Minibinder design against the LTD domain-containing protein from Lentzea

Target sequence: MTPFLAFLLLVGTTVGTSPGVSAVKVNEISFGSAGFVELRNTGTTAADVGGWSVHTCSGGASRILGTIPPNTVLPPGEYFLIVGAAFSGTVPTGLVVDTVDGSGVITRNRHGAHTDSVGLTSSSPCREDSPAKPCADSSLGRDSASRDSDHNADDFACQIPSPGETNQ

Starting binder sequence: MYRYTYEIRDGWIYVYRDGELLFRIYDDPDARVESLTYDPEYNYVILRWRRSDGRPATVIRQLD

Modelled complex:
Amino acid sequence: MTPFLAFLLLVGTTVGTSPGVSAVKVNEISFGSAGFVELRNTGTTAADVGGWSVHTCSGGASRILGTIPPNTVLPPGEYFLIVGAAFSGTVPTGLVVDTVDGSGVITRNRHGAHTDSVGLTSSSPCREDSPAKPCADSSLGRDSASRDSDHNADDFACQIPSPGETNQ
Amino acid sequence: MYRYTYEIRDGWIYVYRDGELLFRIYDDPDARVESLTYDPEYNYVILRWRRSDGRPATVIRQLD
């Protein structure tokens, strides 16, 4: 009688979905009451980002900045913006908050799973590997192809703000 | 029940609740507002407009 041998091996390991698998990326950020968080669908199919939450990071913690309304579908290449109340610029589709506070951003899907993030300090809960370098008086953004290597220091650079438009 | 209104000044769209400014947005100074609505399920104010080149645009203010 050998009840242990064959069946447990078929349970197998499932490869978990790693953070940042989503084609919707945090593409560009600028902090403050005139700031914005720009999400971009970098994939080839439409993405339903309804019920997703965008969080900011400060002091080793995060908080919800805003929740995307249901049935918000982004065609390939399209943008969603969260903008501060003093924001001036193009908003193709977006959500207004009082201020984009903190020093990093996490996105979570409607089930609460982490989809993308960027942090500016080594202790930030928003960080992917090495932190991105802070930008004074400009925005922090991915390149024109919205590259995501899961390394914030490699993926983000200071650039002229281009909310709702392709990055440099 | 609140009354939501808007006005356009110098290319800005100003959105009010009972005369209190909620927010203002700037996109296209020749844009035309198409709707201003309130969604009680999410406590959202939704502003939709048409840009001068015909493309639609939307902004949402999450109240609270």
């Amino acid at each position: 009688m050998t009840p242990f041998l064959a069946f447990l091996l078929l349970v197998g390991t499932t490869v978990g979905t790693s953070p940042g698998v989503s084609a919707v990326k945090v593409n560009e950020i600028s902090f403050g009451s005139a700031g914005f968080v720009e999400l971009r669908n970098t994939g080839t199919t439409a993405a339903d980002v309804g019920g997703w939450s965008v969080h900011t990071c400060s002091g080793g913690a995060s908080r919800i900045l805003g929740t995307i309304p249901p049935n918000t579908v982004l065609p390939p290449g399209e943008y969603f913006l969260i903008v501060g109340a003093a924001f001036s610029g193009t908003v193709p589709t977006g959500l207004v908050v009082d201020t984009v506070d903190g020093s990093g951003v996490i996105t979570r899907n409607r089930h609460g799973a982490h989809t993308d993030s960027v942090g500016l300090t080594s202790s930030s809960p928003c960080r992917e590997d090495s932190p991105a370098k802070p930008c004074a008086d400009s925005s922090l953004g991915r390149d024109s192809a919205s590259r995501d290597s899961d390394h914030n220091a490699d993926d983000f650079a200071c650039q002229i703000p281009s909310p709702g438009e392709t990055n440099q | 029940m609140y009354r939501y209104t808007y006005e356009i000044r110098d290319g800005w769209i100003y959105v009010y609740r009972d005369g209190e400014l909620l927010f203002r947005i700037y996109d296209d100074p020749d844009a035309r507002v198409e709707s201003l609505t309130y969604d009680p399920e999410y406590n959202y104010v939704i502003l939709r407009w048409r840009r001068s080149d015909g493309r639609p645009a939307t902004v949402i203010r999450q109240l609270d």

Everything said here about structures and binding comes from computational prediction, not from measurement.

The first mutant, D27M/R51F/R61V, was expected to reduce affinity relative to the starting design. Binder R61 had rested against target V96 and formed a salt bridge with target D98, while the other two residues had only grazed the target loop around T90. Losing the salt bridge may have mattered, but the mutant could not be placed reliably on the target.

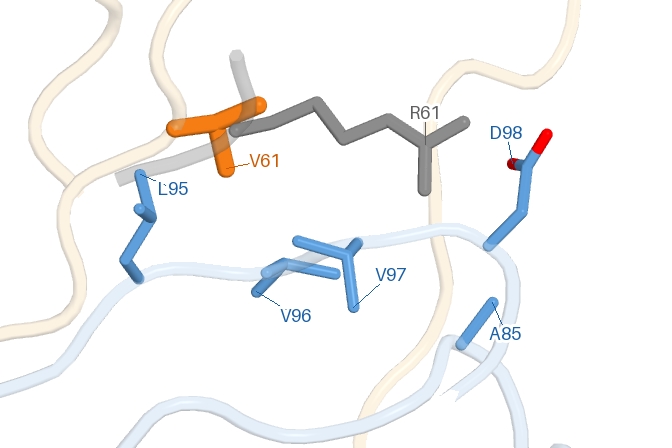
R61V, with the old side chain in gray, the new one in orange, and target A85, L95, V96, V97 and D98 in blue. In every panel, a dashed line is a polar contact in that particular model; some don't hold up in repeat predictions, and the text doesn't count them.

I60Y was expected to enhance affinity greatly, and it became the working design. Like the isoleucine, this tyrosine in binder strand 6 lay against target P69 and L95 and made backbone hydrogen bonds with target G94 and V96. Its neighbors V59 and R61 gained contacts with target V96, although binder I25 lost its packing against target V91. The larger ring probably covered the nonpolar proline and leucine surface more fully.

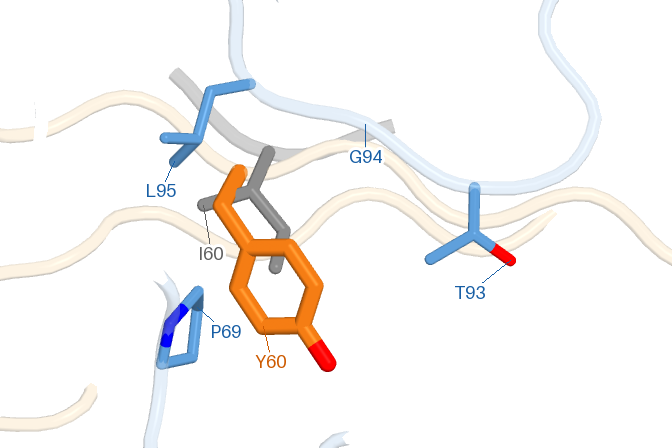
I60Y beside target P69, T93, G94 and L95.

A57G was expected to reduce affinity. Both residues at this strand 6 position only brushed target V91 and P92, so the contacts did not explain the result. Glycine's flexibility may have loosened the strand.

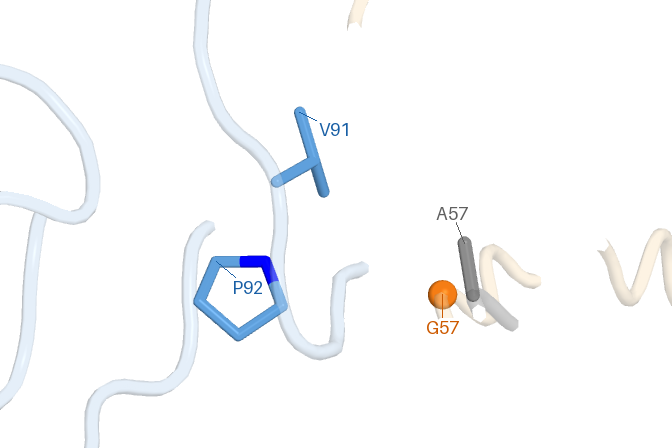
A57G near target V91 and P92.

For F23V, a large reduction in affinity was expected. The phenylalanine had reached from binder strand 3 to target V96, whereas the shorter valine made no lasting contact. Binder V59 also lost its packing against target G94 and V96, suggesting that the ring supported a small hydrophobic cluster.

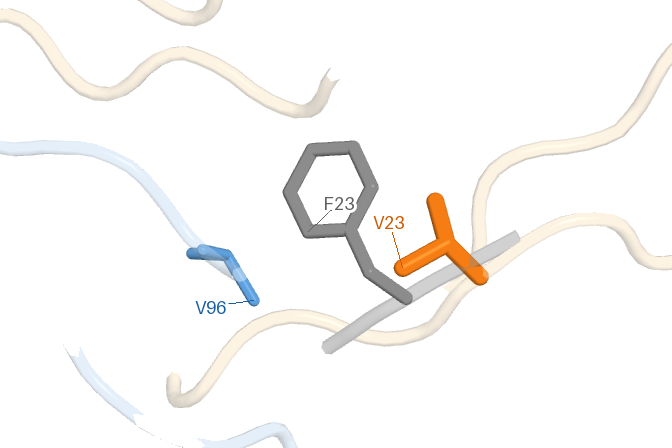
F23V with target V96.

W49Y/V59I/R61K was expected to lower affinity. Binder position 49 stayed at the fringe of target V91, and I59 kept that target residue but lost G94 and V96. The lysine preserved the salt bridge to target D98 without arginine's hydrogen bond to the target V96 backbone. Either loss along strand 6 could have contributed.

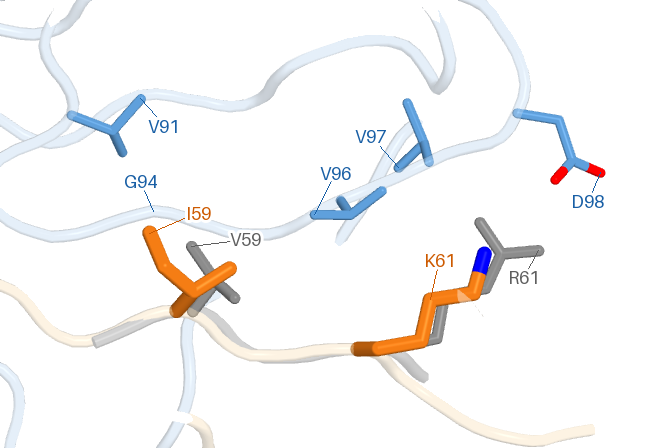
R61K and V59I with target V91, G94, V96, V97 and D98.

Y42E/Y44F/R61G was expected to reduce affinity sharply. Binder Y42 had covered target P70, Y44 had hydrogen-bonded to the target T67 backbone, and R61 had paired with target D98. The groups suited to all three contacts were removed together, and no dependable binding arrangement emerged.

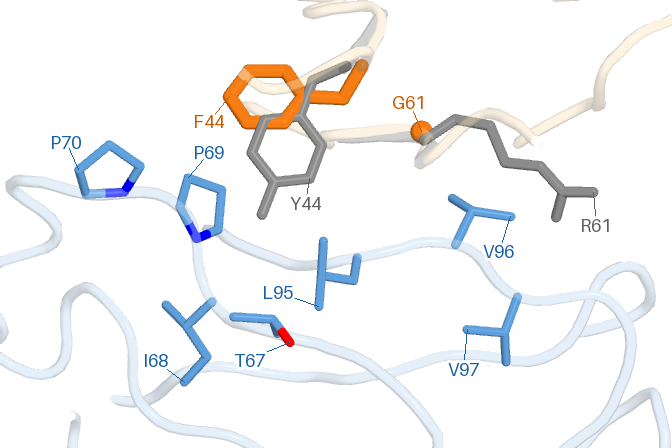
Y44F and R61G with target T67, P69, P70, L95 and V96.

Much weaker affinity was also expected of R24Y/Y44F/Y60F. Binder R24 had scarcely reached target A85, while both tyrosines had lain against target P69. Their hydroxyl groups may have been useful, but the mutant's position on the target was uncertain and no single change could be blamed.

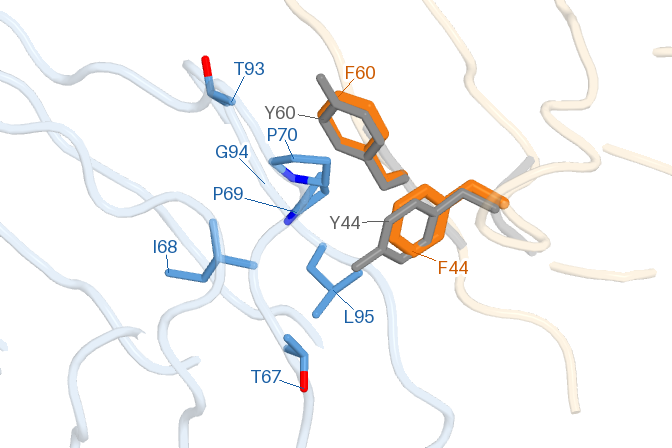
Y60F and Y44F with target T67, P69, G94 and L95.

Y44Q/V59Y/R61K was expected to reduce affinity greatly. It removed the ring beside target P69 and put a bulky one where valine had fitted against target V91, G94 and V96. Lost packing and crowding were both plausible, though there was no trustworthy model of the complex to distinguish them.

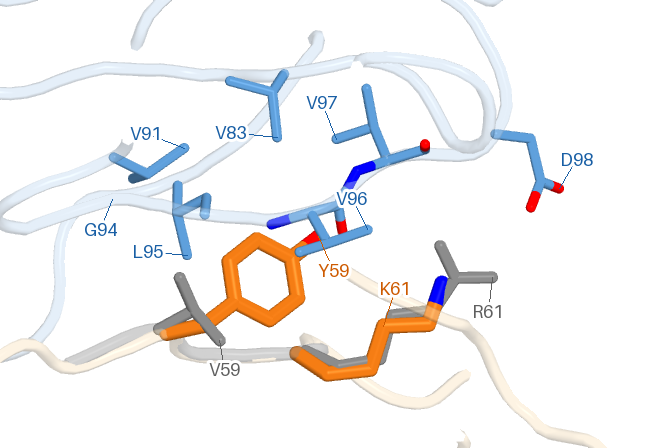
V59Y and R61K with target V83, V91, G94, V96 and D98.

With T58D, affinity was expected to fall steeply. The threonine had made backbone hydrogen bonds with target P92 and G94, and aspartate kept only the second. Binder V59 and R61 also lost contacts with target V96. Aspartate favors strands less than the beta-branched threonine does, so it may have frayed the pairing between the chains.

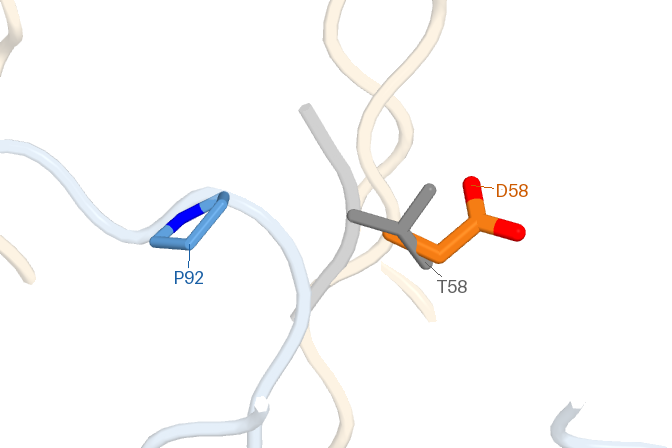
T58D beside target P92.

Y26K/W49Y/R61K was expected to enhance affinity greatly, and all three changes joined I60Y in the working design. In the binder loop, K26 kept the tyrosine's contact with target S88 and added a backbone hydrogen bond with target G89. Binder D27 settled against target T90, and both D27 and R51 bonded to the target V91 backbone. Binder Y49 remained peripheral and K61 kept the salt bridge, while W12 and V59 lost some packing. Since W49Y and R61K had fared worse alongside V59I, the difference probably lay in Y26K, in keeping V59, or in both.

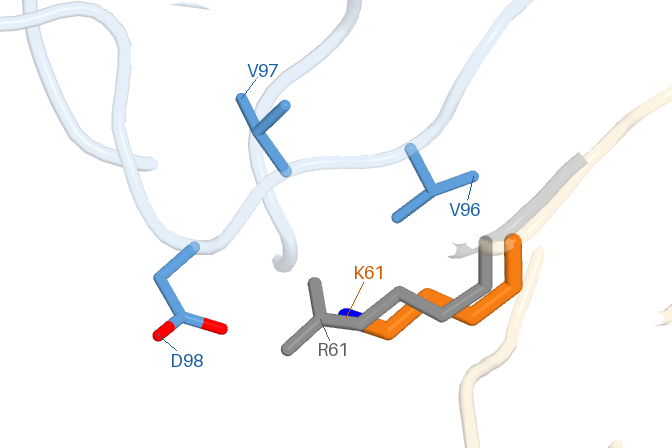
R61K with target V96, V97 and D98.

R24V/Y49I/T58F was expected to reduce affinity against this working design. Binder position 24 stayed marginal, and I49 had no consistent contact. F58 exchanged the backbone bond with target P92 for one to target T93, and binder K26 lost its bond with target G89. A new salt bridge from binder R55 to target E78 apparently did not compensate.

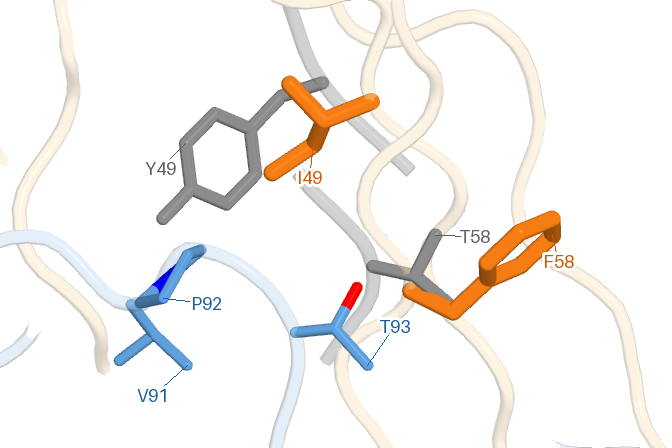
T58F and Y49I near target V91, P92 and T93.

Reduced affinity was likewise expected for T58N. Asparagine held the backbone bond with target G94 but lost the one with target P92, again pointing to poorer strand pairing. Its lack of charge may explain why it cost less than aspartate had in the earlier working design.

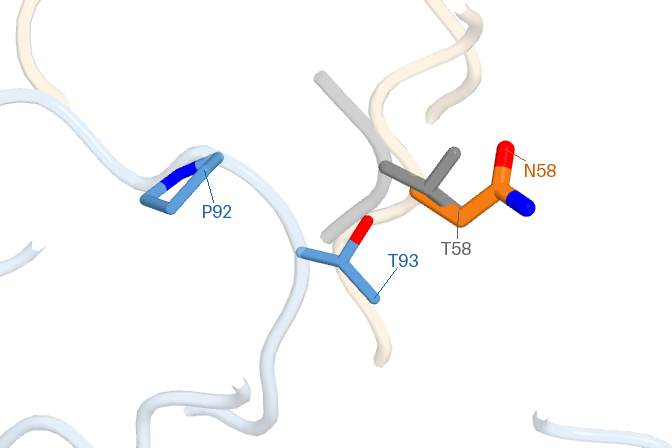
T58N beside target P92 and T93.

Y60E was expected to reduce affinity severely. Glutamate retained both backbone bonds and the contact with target P69, but no longer covered target L95. A charged side chain was probably a poor match for this nonpolar patch, even with binder Y44 now reaching the leucine.

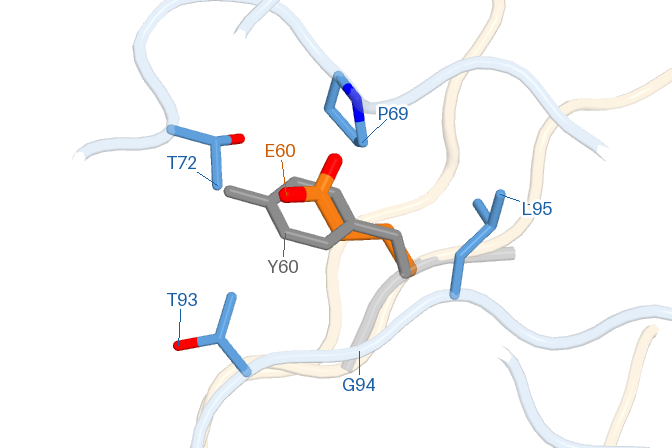
Y60E with target P69, T72, T93, G94 and L95.

F23V/D27L/T58V brought a large expected reduction in affinity. Here binder V23 still reached target V96, and V58 kept both backbone bonds. L27, however, lost all of the aspartate's contacts with target G89, T90 and V91, and binder K26 lost its backbone bond. Release of this loop was a possible cause, although F23V alone had already been costly.

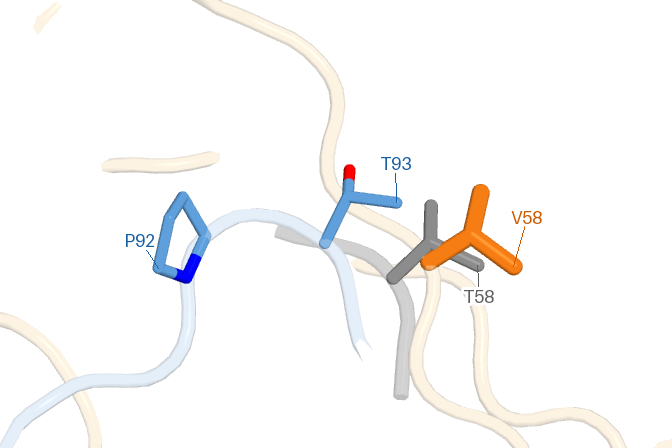
T58V beside target P92 and T93.

F23Y/D27L/R51E was also expected to reduce affinity greatly. The tyrosine maintained packing against target V96, but neither L27 nor E51 bonded to the target V91 backbone as their predecessors had. Binder Y49 picked up such a bond, seemingly too little to replace the original polar pair.

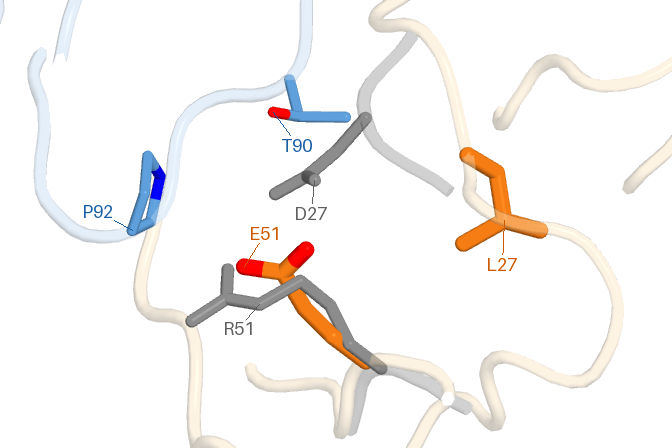
D27L and R51E near target T90 and P92.

A57W was expected to cut affinity substantially. Tryptophan pressed against target T90, V91 and P92, where alanine had made little contact, but binder K26 lost target S88 and G89, and binder D27 lost its packing against target T90. The bulky ring may have displaced more useful interactions than it supplied.

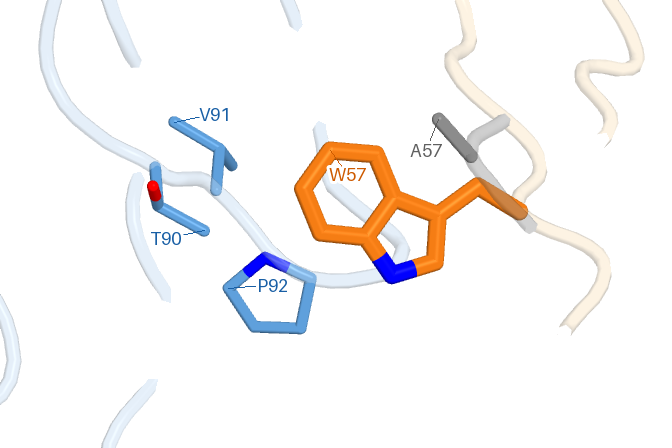
A57W with target T90, V91 and P92.

For Y42R, the expectation was much lower affinity. Arginine in this binder loop still touched target P70, but probably matched the proline ring less well than a flat aromatic face did. Elsewhere, binder K26 and D27 lost their hydrogen bonds to target G89 and V91.

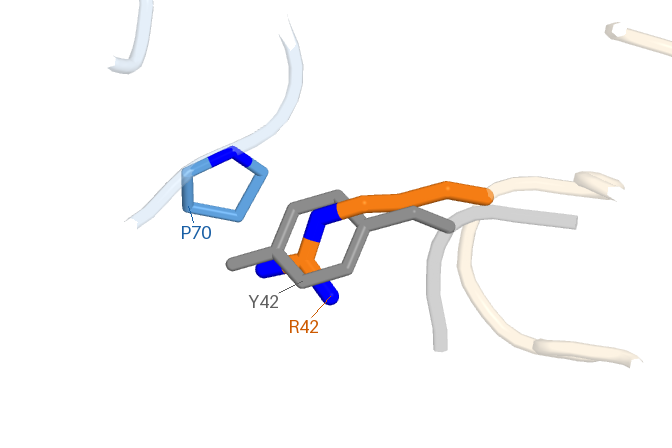
Y42R beside target P70.

Y60V was expected to reduce affinity strongly. Valine kept the same target partners, packing against P69 and L95 and pairing with G94 and V96, but presumably buried less surface. Binder K26 and D27 again lost their hydrogen bonds to the target loop.

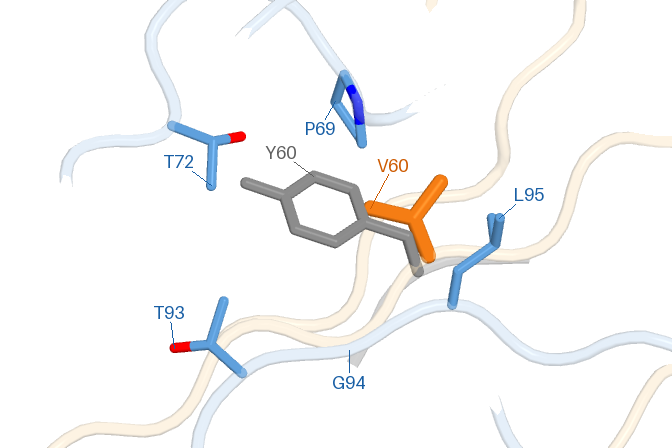
Y60V with target P69, T72, T93, G94 and L95.

I25L/Y44F/Y49R was expected to leave affinity about the same and was not carried forward. Binder F44 stayed against target P69 but lost the bond to target T67, and binder K26 let go of target S88 and G89. In exchange, L25 packed against target V91, R49 bonded to the target backbone at V91 and P92, and binder R55 paired with target E78. Gains and losses may have cancelled.

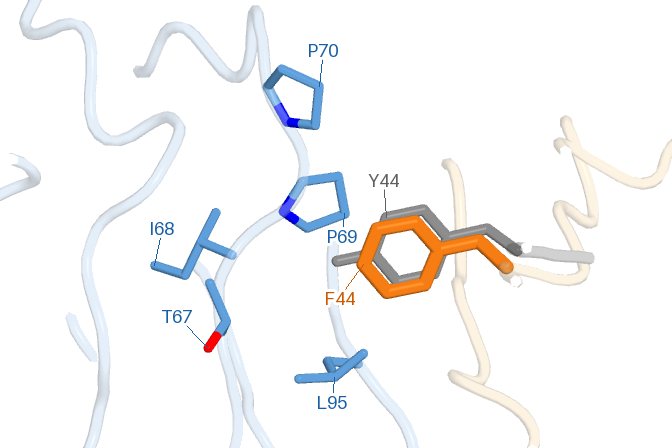
Y44F with target T67, I68, P69, P70 and L95.

The best design overall was Y26K/W49Y/Y60 paired with K61, written from the starting sequence as Y26K/W49Y/I60Y/R61K. Its interface was predicted with confidence, and its affinity was expected to be far higher than that of the starting design.

Final binder sequence: MYRYTYEIRDGWIYVYRDGELLFRIKDDPDARVESLTYDPEYNYVILRYRRSDGRPATVYKQLD

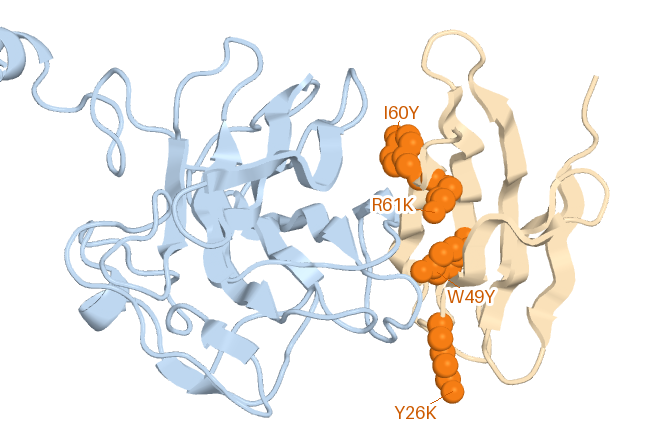
The final complex, with the target in pale blue, the binder in pale orange, and side chains that differ from the start as orange spheres.

Taken together, the predictions favored a binder whose strand 6 paired with the target backbone at P92, G94 and V96. On that strand they preferred threonine at 58, a compact valine at 59, and lysine or arginine at 61 opposite target D98. Tyrosine at 60, over target P69 and L95, was the only change shown to help on its own. Around the strand, they favored aromatic binder residues at 23, 42 and 44, against target V96, P70 and P69 respectively, though the hydroxyl at 44 was dispensable in one combination. The target loop from S88 to V91 was best met by polar binder residues, with K26, D27 and R51 bonding to its backbone, but these were only ever changed in groups.

The predictions disfavored glycine or tryptophan at binder position 57, aspartate or asparagine at 58, a small or acidic residue at 60, and removal of the ring at 23 or 42. Combinations that removed the positive charge at 61 or put leucine at 27 also fared poorly.